# Shaping a helical minibinder against a Nocardia DUF3558 protein

A loop tyrosine marks one end of the binding site on the DUF3558 domain-containing protein from Nocardia. Beside it lies a β-sheet where aromatic side chains mingle with aspartates and arginines.

Target sequence: MTQAARPTLTDAKLQPPQQDNKYTQTTGRPKVVFDPCTWISDADIESVGFRPGSRKRGDDLIAEYTFLTCDFRTPDSAMSLGLDSGNITWEEDLQKNGRVLEPTTVNGRQAGLIRGEQGDESLCRVHLRTKVGVVFVRTHSLGLGRSQNLDPCANIMEIASVVEKSIGKEN

Starting minibinder, 70 residues: DRERRDDDRVKASRLRELLYFYAMNPKASEDTLRFALARVERALAERGVDSERLRRLRRMFKRRLRRRRR

A model of the two together, with the target as the first chain:
């Protein structure tokens, strides 16, 4: 069965930067395919509680490793969602995070949950393995969310499931 | 204001996490290390957000660049 071309957002301000530059010429790494800022629909973002109008490309890193980034906020700005799509390998991620990563799956995809960080319970992360590397799903409880005692991990698996569908099984 | 402070905290946390991969890669080129150092220094200067972990990354990148200039 042939699948239709994946719809992406075409707003010129959202488009990712070029991944070919003087820093990337010698890496030998594949280019990042999944762009979190143009591949995830407004409807999908809204379905997991974030305001589509808050969509904003972050500070992409395009050098030996590439990370394409996107940010969203809840309507009341109690929580933020950050997405990073990169071409470090799963093994490189495990070298950094393996001691704190709880293995799991998201829609059948190899994944890991990382709760908090020493000294910082306002952050939660799900790391998703892709063919070219990784996608990081990051939630932060912000000032308002911390005053409300919001758990940044409470909804992160549902968020990761929606993100995983946008990545697609071929990636 | 509060929204700006939240933005700064989130950006610093993300940058610290992502740039750590550059700092830990023993094969990172000099150009890559200069790129990462510039991003850390910009983050430390912008919006007044300063963190011990970002300063530690700056020291690590500077140390690695010093070793390569020999």
């Amino acid at each position: 069965m042939t699948q239709a071309a994946r719809p992406t957002l075409t707003d010129a301000k959202l488009q990712p930067p070029q991944q070919d530059n003087k820093y990337t010429q010698t890496t030998g790494r594949p280019k990042v395919v999944f762009d979190p800022c143009t591949w995830i629909s407004d409807a999908d973002i809204e379905s997991v509680g974030f305001r589509p109008g808050s969509r904003k490309r972050g500070d992409d890193l395009i050098a030996e490793y590439t990370f394409l980034t996107c940010d969203f906020r809840t309507p009341d700005s109690a929580m933020s969602l950050g997405l990073d799509s990169g071409n470090i390998t799963w093994e490189e991620d495990l070298q950094k995070n393996g001691r704190v990563l709880e293995p799991t799956t998201v829609n059948g995809r190899q994944a890991g949950l990382i709760r908090g960080e020493q000294g910082d319970e306002s952050l939660c992360r799900v790391h998703l393995r892709t063919k070219v590397g990784v996608v990081f799903v990051r939630t932060h409880s912000l000032g308002l969310g911390r005053s409300q005692n919001l758990d940044p991990c409470a909804n992160i698996m549902e968020i990761a499931s929606v993100v995983e569908k946008s990545i697609g099984k071929e990636n | 204001d509060r929204e700006r402070r939240d933005d700064d905290r989130v950006k610093a946390s993300r940058l610290r996490e992502l740039l750590y991969f550059y700092a830990m890669n023993p094969k990172a080129s000099e150009d890559t290390l200069r790129f990462a150092l510039a991003r850390v220094e910009r983050a430390l200067a912008e919006r007044g957000v300063d963190s011990e972990r970002l300063r530690r990354l700056r020291r690590m990148f500077k140390r690695r660049l010093r070793r390569r200039r020999r």

All structures and binding outcomes described here come from computation, not from measurement.

The binder's first helix makes most of the starting contacts, with others from the following loop and the second and third helices. Each design mutates the current lead, the best binder up to that point.

## Design 1

Leu18→Tyr + Asn25→Val + Arg39→Glu + Arg53→Ala ranks far lower than the starting binder. In the first helix, Tyr18 reaches the backbone of target Asp59 but gives up leucine's packing against Asp84 and Phe136. Replacing the arginines also removes links to target Asp60, Leu61 and Glu117. Less positive charge probably suits these acidic surroundings poorly, although no mutation is tested alone.

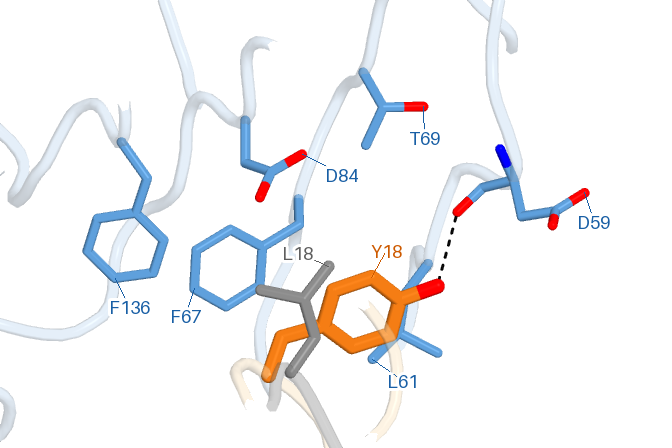
Leu18→Tyr near target Asp59, Phe67 and Asp84, with the old side chain gray, the new one orange and target residues blue. In every panel, a dashed line is a polar contact in that particular model; a bond that most other predictions lack is treated as absent in the text.

## Design 2

With Ser13→Pro + Leu18→Lys + Phe21→Gln + Tyr22→Trp, computed binding goes down sharply. Lys18 forms a salt bridge with target Asp84, but Gln21 loses the phenyl ring's contacts with target Phe67, Asp93, Lys96 and Phe136. Pro13 drops serine's hydrogen bond to target Arg138 and may distort the first helix.

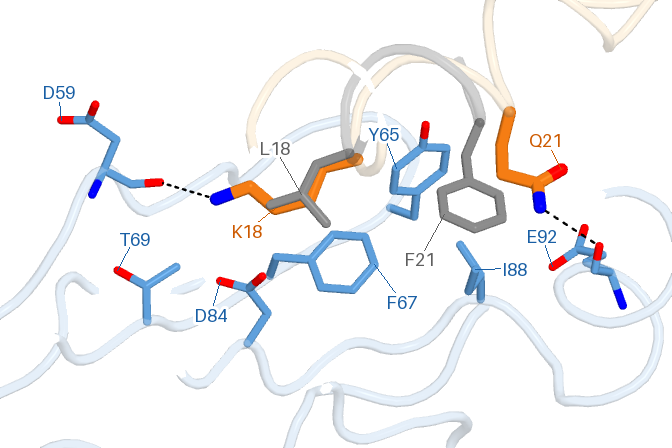
Phe21→Gln + Leu18→Lys beside target Tyr65, Phe67, Asp84 and Glu92.

## Design 3

Val10→Tyr + Arg16→Pro + Leu18→Glu + Phe21→His gives a much poorer predicted binder. It cannot be placed reliably on the target, so contacts offer no explanation. A mid-helix proline and the loss of hydrophobic side chains are plausible causes.

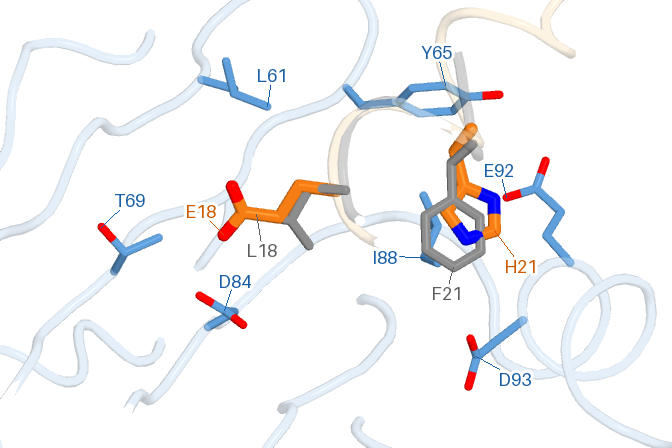
Phe21→His + Leu18→Glu, shown with target Leu61, Tyr65, Asp84 and Ile88.

## Design 4

Phe35→Trp ranks higher and becomes the current lead. In the second helix, phenylalanine touches target Tyr23, Leu61 and Ala63, whereas tryptophan rests on Leu61 alone. Elsewhere, binder Ser13 and Glu17 gain hydrogen bonds to target His140 and Asn97, respectively, while other polar links disappear. The larger ring may seat the binder differently, but the contacts do not clearly explain the gain.

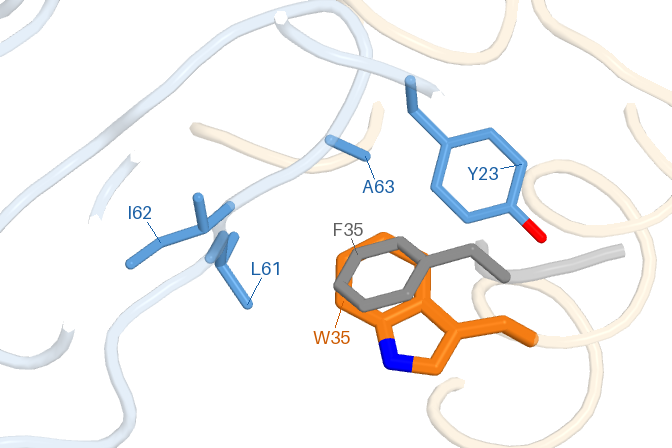
Phe35→Trp beside target Tyr23, Leu61 and Ala63.

## Design 5

Leu18→Ala lowers computed binding relative to the new lead. Leucine spans target Leu61, Phe67, Asp84 and Phe136, while alanine reaches only Phe67. A methyl group probably leaves this space underfilled and offers no polar bond in return.

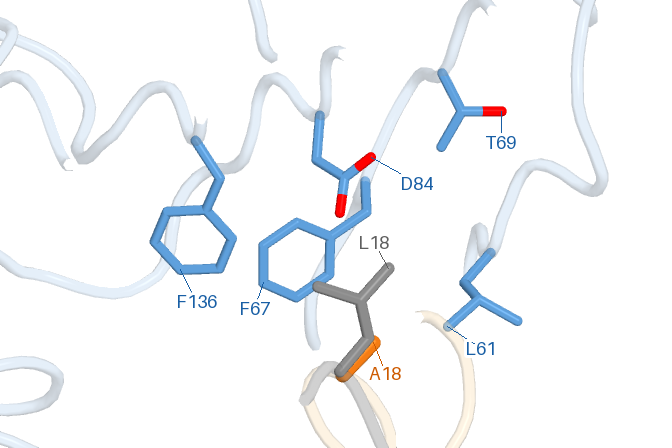
Leu18→Ala among target Leu61, Phe67, Asp84 and Phe136.

## Design 6

Asp7→Ser + Phe21→Tyr + Trp35→Phe + Arg39→Glu ranks lower. Tyr21 adds hydrogen bonds to target Asp93 and Asn97. However, Ser7 holds target Arg73 by a hydrogen bond instead of a salt bridge, and Glu39 cannot pair with target Asp59 as arginine does. These losses may add to the cost of reversing the earlier tryptophan mutation.

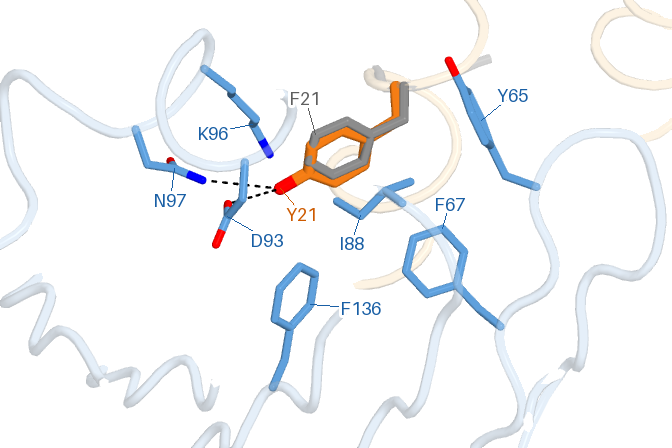
Phe21→Tyr near target Tyr65, Asp93 and Asn97.

## Design 7

For Arg14→Tyr + Arg16→Tyr + Leu18→Glu + Asp31→His, computed binding falls steeply. The tyrosines find packing partners but forfeit salt bridges, from binder Arg14 to target Asp71 and Asp84 and from binder Arg16 to target Glu117. His31 loses the pairing with target Lys22, and Glu18 brings negative charge close to target Asp84. Together, the changes appear to spoil the match of charges.

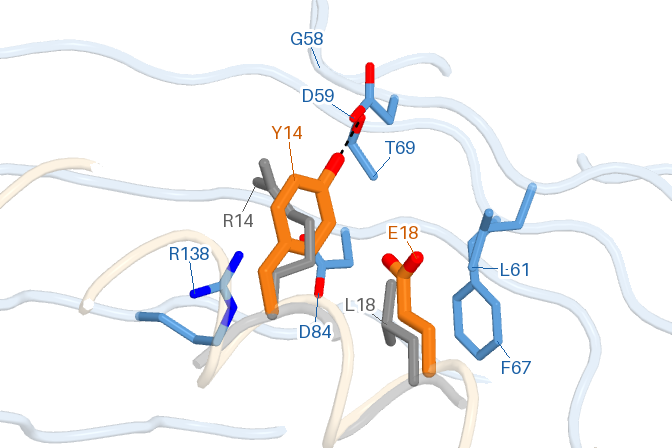
Arg14→Tyr + Leu18→Glu near target Phe67, Thr69, Asp84 and Arg138.

## Design 8

Phe21→Trp + Tyr22→Glu + Arg39→Leu + Arg53→Ala is a poorer predicted binder. Trp21 preserves much of the original packing, but Glu22 abandons target Leu61, Ala63 and Phe67 and sits near the like-charged target Glu64. The arginines' salt bridges to target Asp59 and Glu117 also vanish, so the tryptophan's own effect remains uncertain.

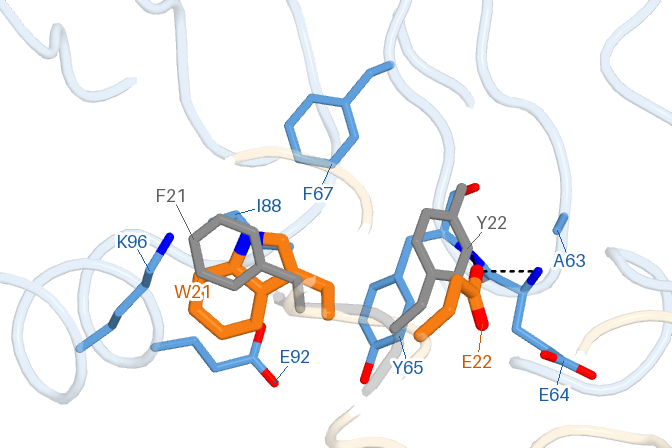
Phe21→Trp + Tyr22→Glu around target Glu64, Tyr65, Phe67 and Lys96.

## Design 9

Phe21→Met ranks below the current lead. Methionine retains contact with target Tyr65, Ile88 and Lys96, but not with Asp93 or Phe136. Hydrophobicity alone seems insufficient here, and a flat phenyl ring probably fits better than a flexible chain.

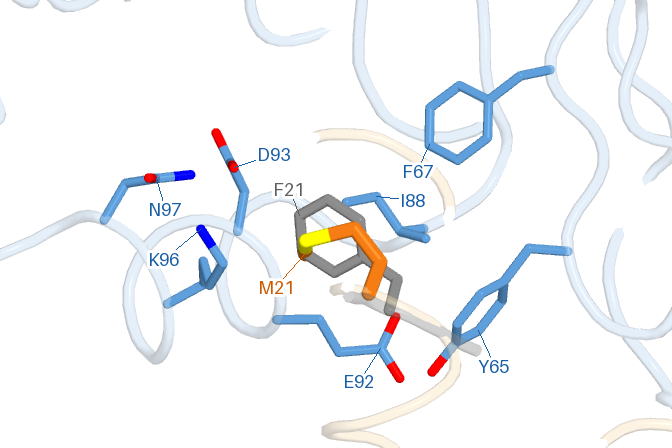
Phe21→Met among target Tyr65, Ile88, Asp93 and Lys96.

## Design 10

Glu3→Asp + Arg16→Lys + Leu18→Ile + Tyr22→Leu leaves computed binding essentially unchanged, and the mutations are not kept. Binder position 3 stays peripheral, and Lys16 preserves the salt bridge to target Glu117. Ile18 and Leu22 pack less widely than their predecessors but still meet target Phe67 and Tyr65, respectively. Conserving charge and nonpolar bulk may explain the tolerance.

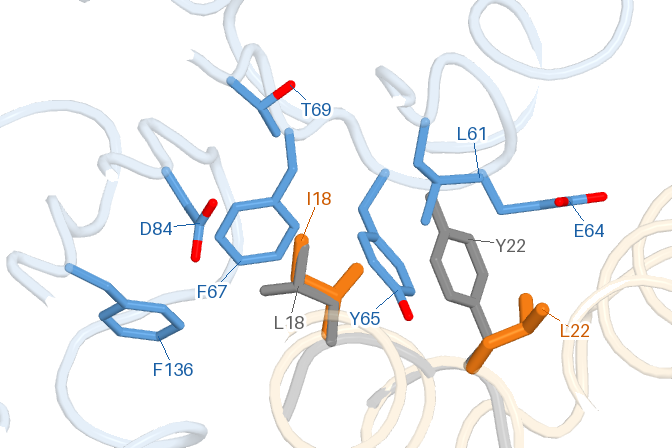
Leu18→Ile + Tyr22→Leu beside target Leu61, Tyr65 and Phe67.

## Design 11

Arg2→Met + Arg14→Leu + Asn25→Asp + Arg53→Ile ranks far lower. Leu14 lies against target Arg138, without arginine's salt bridges to target Asp71 and Asp84 or its bond to the Cys70 backbone. Ile53 touches target Glu117 but cannot pair with its charge, Asp25 only grazes target Tyr65, and position 2 stays marginal. The lost charge pairs are a likely cause, though none is isolated.

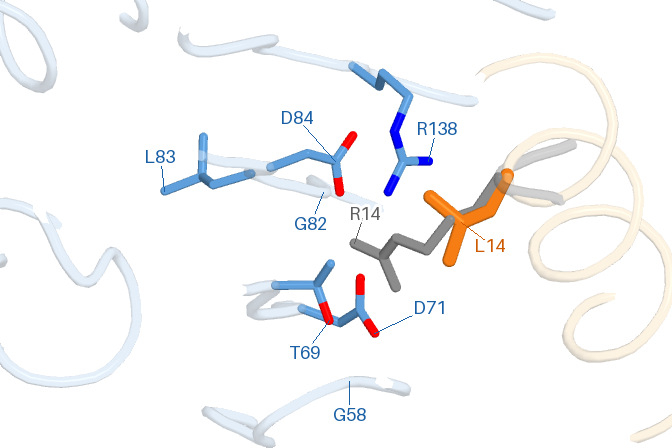
Arg14→Leu near target Asp71, Asp84 and Arg138.

## Design 12

With Ser13→Gly, computed binding goes down. Serine's hydrogen bond to target His140 disappears, and glycine makes no lasting contact. Binder Glu17 also shifts from target Lys96 and Asn97 toward Arg138. Both the missing hydroxyl and glycine's tendency to loosen helices could contribute.

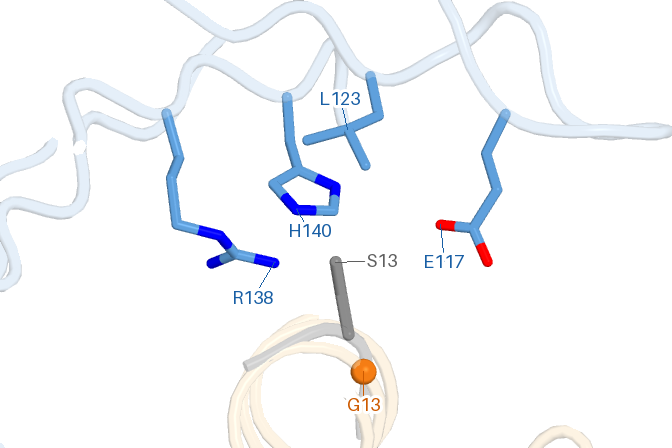
Ser13→Gly beside target Arg138 and His140.

## Design 13

Glu17→Gln + Leu19→Ala + Tyr20→Leu + Asn25→Leu yields a far poorer predicted binder. Neutral Gln17 hydrogen-bonds to target His127 and Arg138 in place of glutamate's salt bridges to Lys96 and Arg125. Leu20 scarcely reaches target Lys96, against which tyrosine rests. Contacts change little at binder positions 19 and 25, which suggests that the losses around the target's basic residues matter more.

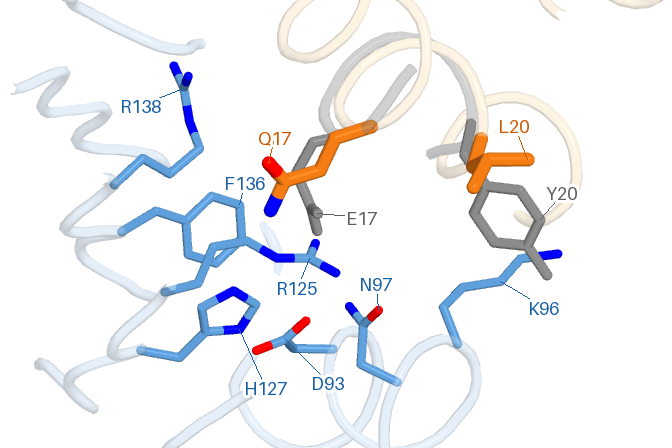
Glu17→Gln + Tyr20→Leu near target Lys96, Arg125, His127 and Arg138.

## Design 14

With Lys11→Arg + Leu15→Tyr + Leu18→Asn + Ala28→Val, computed binding goes up, and these mutations join Trp35 in the current lead. Tyr15 packs against and hydrogen-bonds to target Asp59, where leucine has no stable contact. Asn18 keeps target Phe67 and trades wider packing for a hydrogen bond to Asp84, a natural partner for its amide. In the binder's loop, Val28 settles against target Glu64, which alanine only brushes. Position 11 remains unengaged. The gain cannot be assigned to any one mutation.

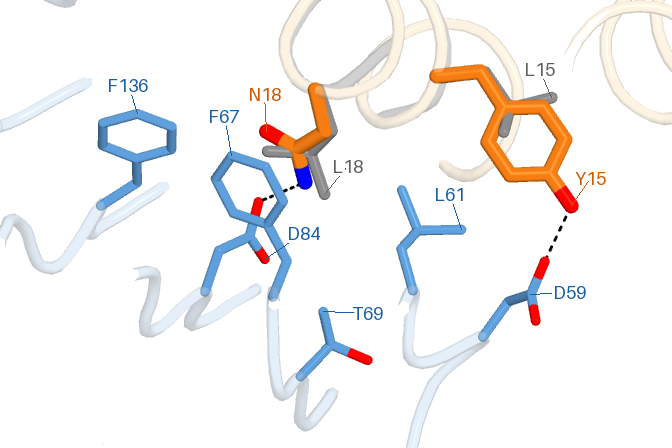
Leu18→Asn + Leu15→Tyr beside target Asp59, Phe67 and Asp84.

## Design 15

Asp7→Gln + Val10→Asn + Tyr20→Lys + Thr32→Ala ranks far below the new lead. Gln7 loses the salt bridge to target Arg73, Asn10 the packing against target His140, and Ala32 the hydrogen bond to target Glu64. Lys20 still touches target Lys96 but carries the same charge. Losses spread along the interface probably accumulate.

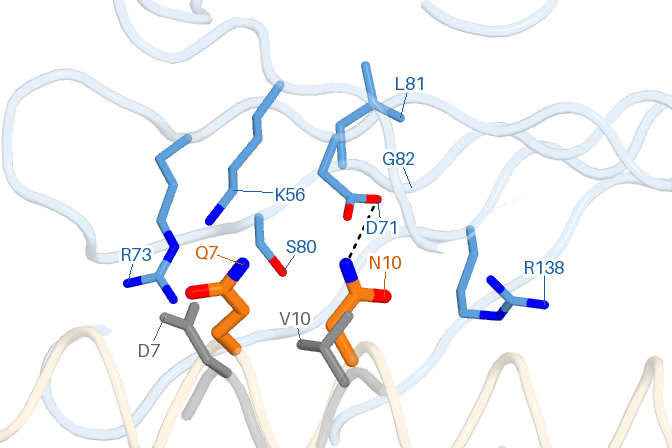
Val10→Asn + Asp7→Gln near target Arg73, Ser80 and Arg138.

## Design 16

Asp6→Glu + Tyr15→Leu + Tyr20→Ile + Ser29→Val makes a poorer predicted binder. Glu6 exchanges a bond to the backbone of target Gly143 for a salt bridge to Arg146, and Ile20 stays against target Lys96. Leu15 and Val29 lose hydrogen bonds to target Asp59 and Glu64, respectively, suggesting that hydroxyl groups suit this acidic loop.

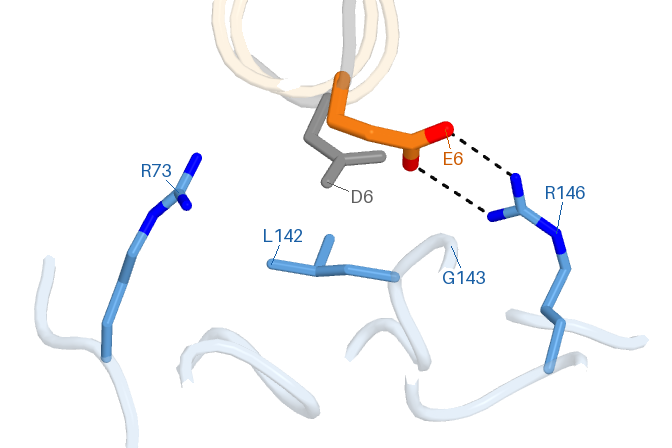
Asp6→Glu beside target Leu142, Gly143 and Arg146.

## Design 17

Val10→Leu + Leu19→Tyr + Tyr20→Thr + Asn25→Tyr sends computed binding sharply down. Leu10 extends its packing from target His140 to Ser80 and Leu142, and Tyr19 stays on target Leu61. Thr20 replaces ring packing with a hydrogen bond to target Lys96, while Tyr25 leaves target Tyr65 for Arg29 and Glu92. Binder Tyr15 also loses its bond to target Asp59. These mixed changes do not readily explain so large a drop.

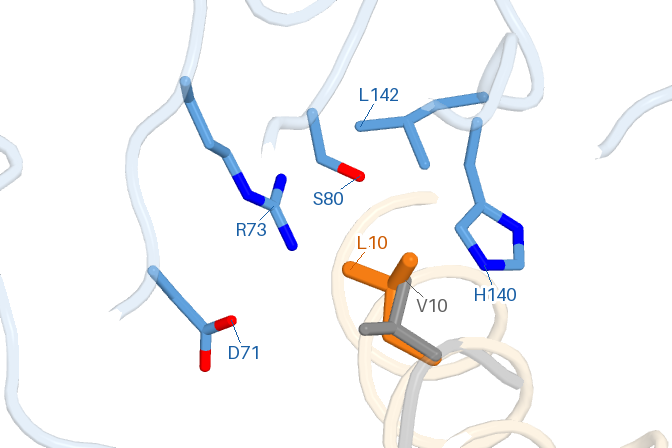
Val10→Leu among target Ser80, His140 and Leu142.

## Design 18

Arg16→Tyr ranks lower. The salt bridge to target Glu117 is lost, and the ring only skims that residue and target Lys96. Together with the tolerance of lysine in design 10, this suggests that positive charge is what position 16 contributes.

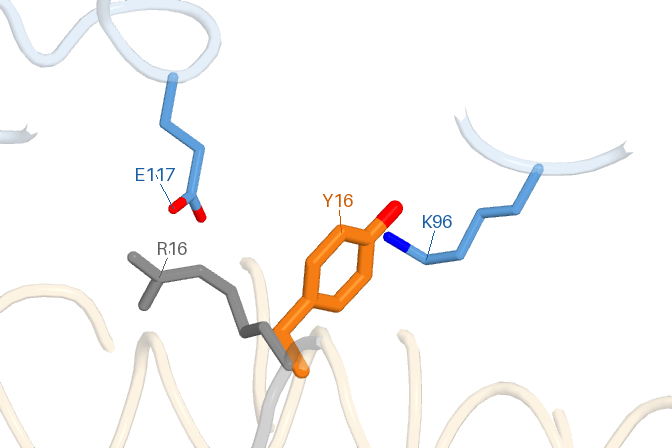
Arg16→Tyr near target Lys96 and Glu117.

## What the target wants from a binder

Design 14 is the best overall and ranks far higher than the start, with a confidently predicted interface. It carries Lys11→Arg + Leu15→Tyr + Leu18→Asn + Ala28→Val + Phe35→Trp.

Final sequence: DRERRDDDRVRASRYRENLYFYAMNPKVSEDTLRWALARVERALAERGVDSERLRRLRRMFKRRLRRRRR

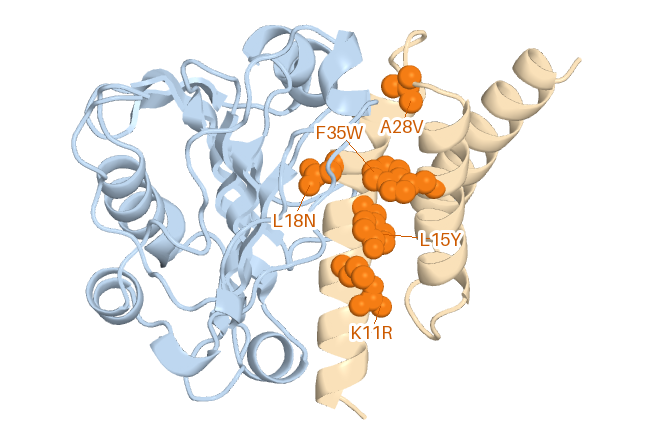
The final complex, with the target pale blue, the binder pale orange and side chains that differ from the start as orange spheres.

The predictions favor a first helix that matches the target's alternating charges and ends in aromatic packing. Single mutations support serine at binder position 13 near target Arg138 and His140, a positive charge at 16 facing target Glu117, and phenylalanine at 21 against target Tyr65, Ile88 and Lys96. In the second helix, they support tryptophan at 35 over target Leu61. Position 18 appears to suit a medium-sized, uncharged side chain: leucine, isoleucine or asparagine.

Combined mutations give less direct support to binder Asp7 opposite target Arg73, binder Arg14 between target Asp71 and Asp84, and binder Glu17 between target Lys96 and Arg125. They also point to keeping binder Val10, Tyr20 and Arg53, and to meeting the target's acidic loop with binder Tyr15, Ser29, Thr32 and Arg39.

The predictions disfavor designs that put glycine or proline in the first helix, remove salt bridges, or place carboxylates beside target Asp59, Glu64 or Asp84. A larger side chain or an extra hydrogen bond is no assurance of better computed binding when an existing contact is given up.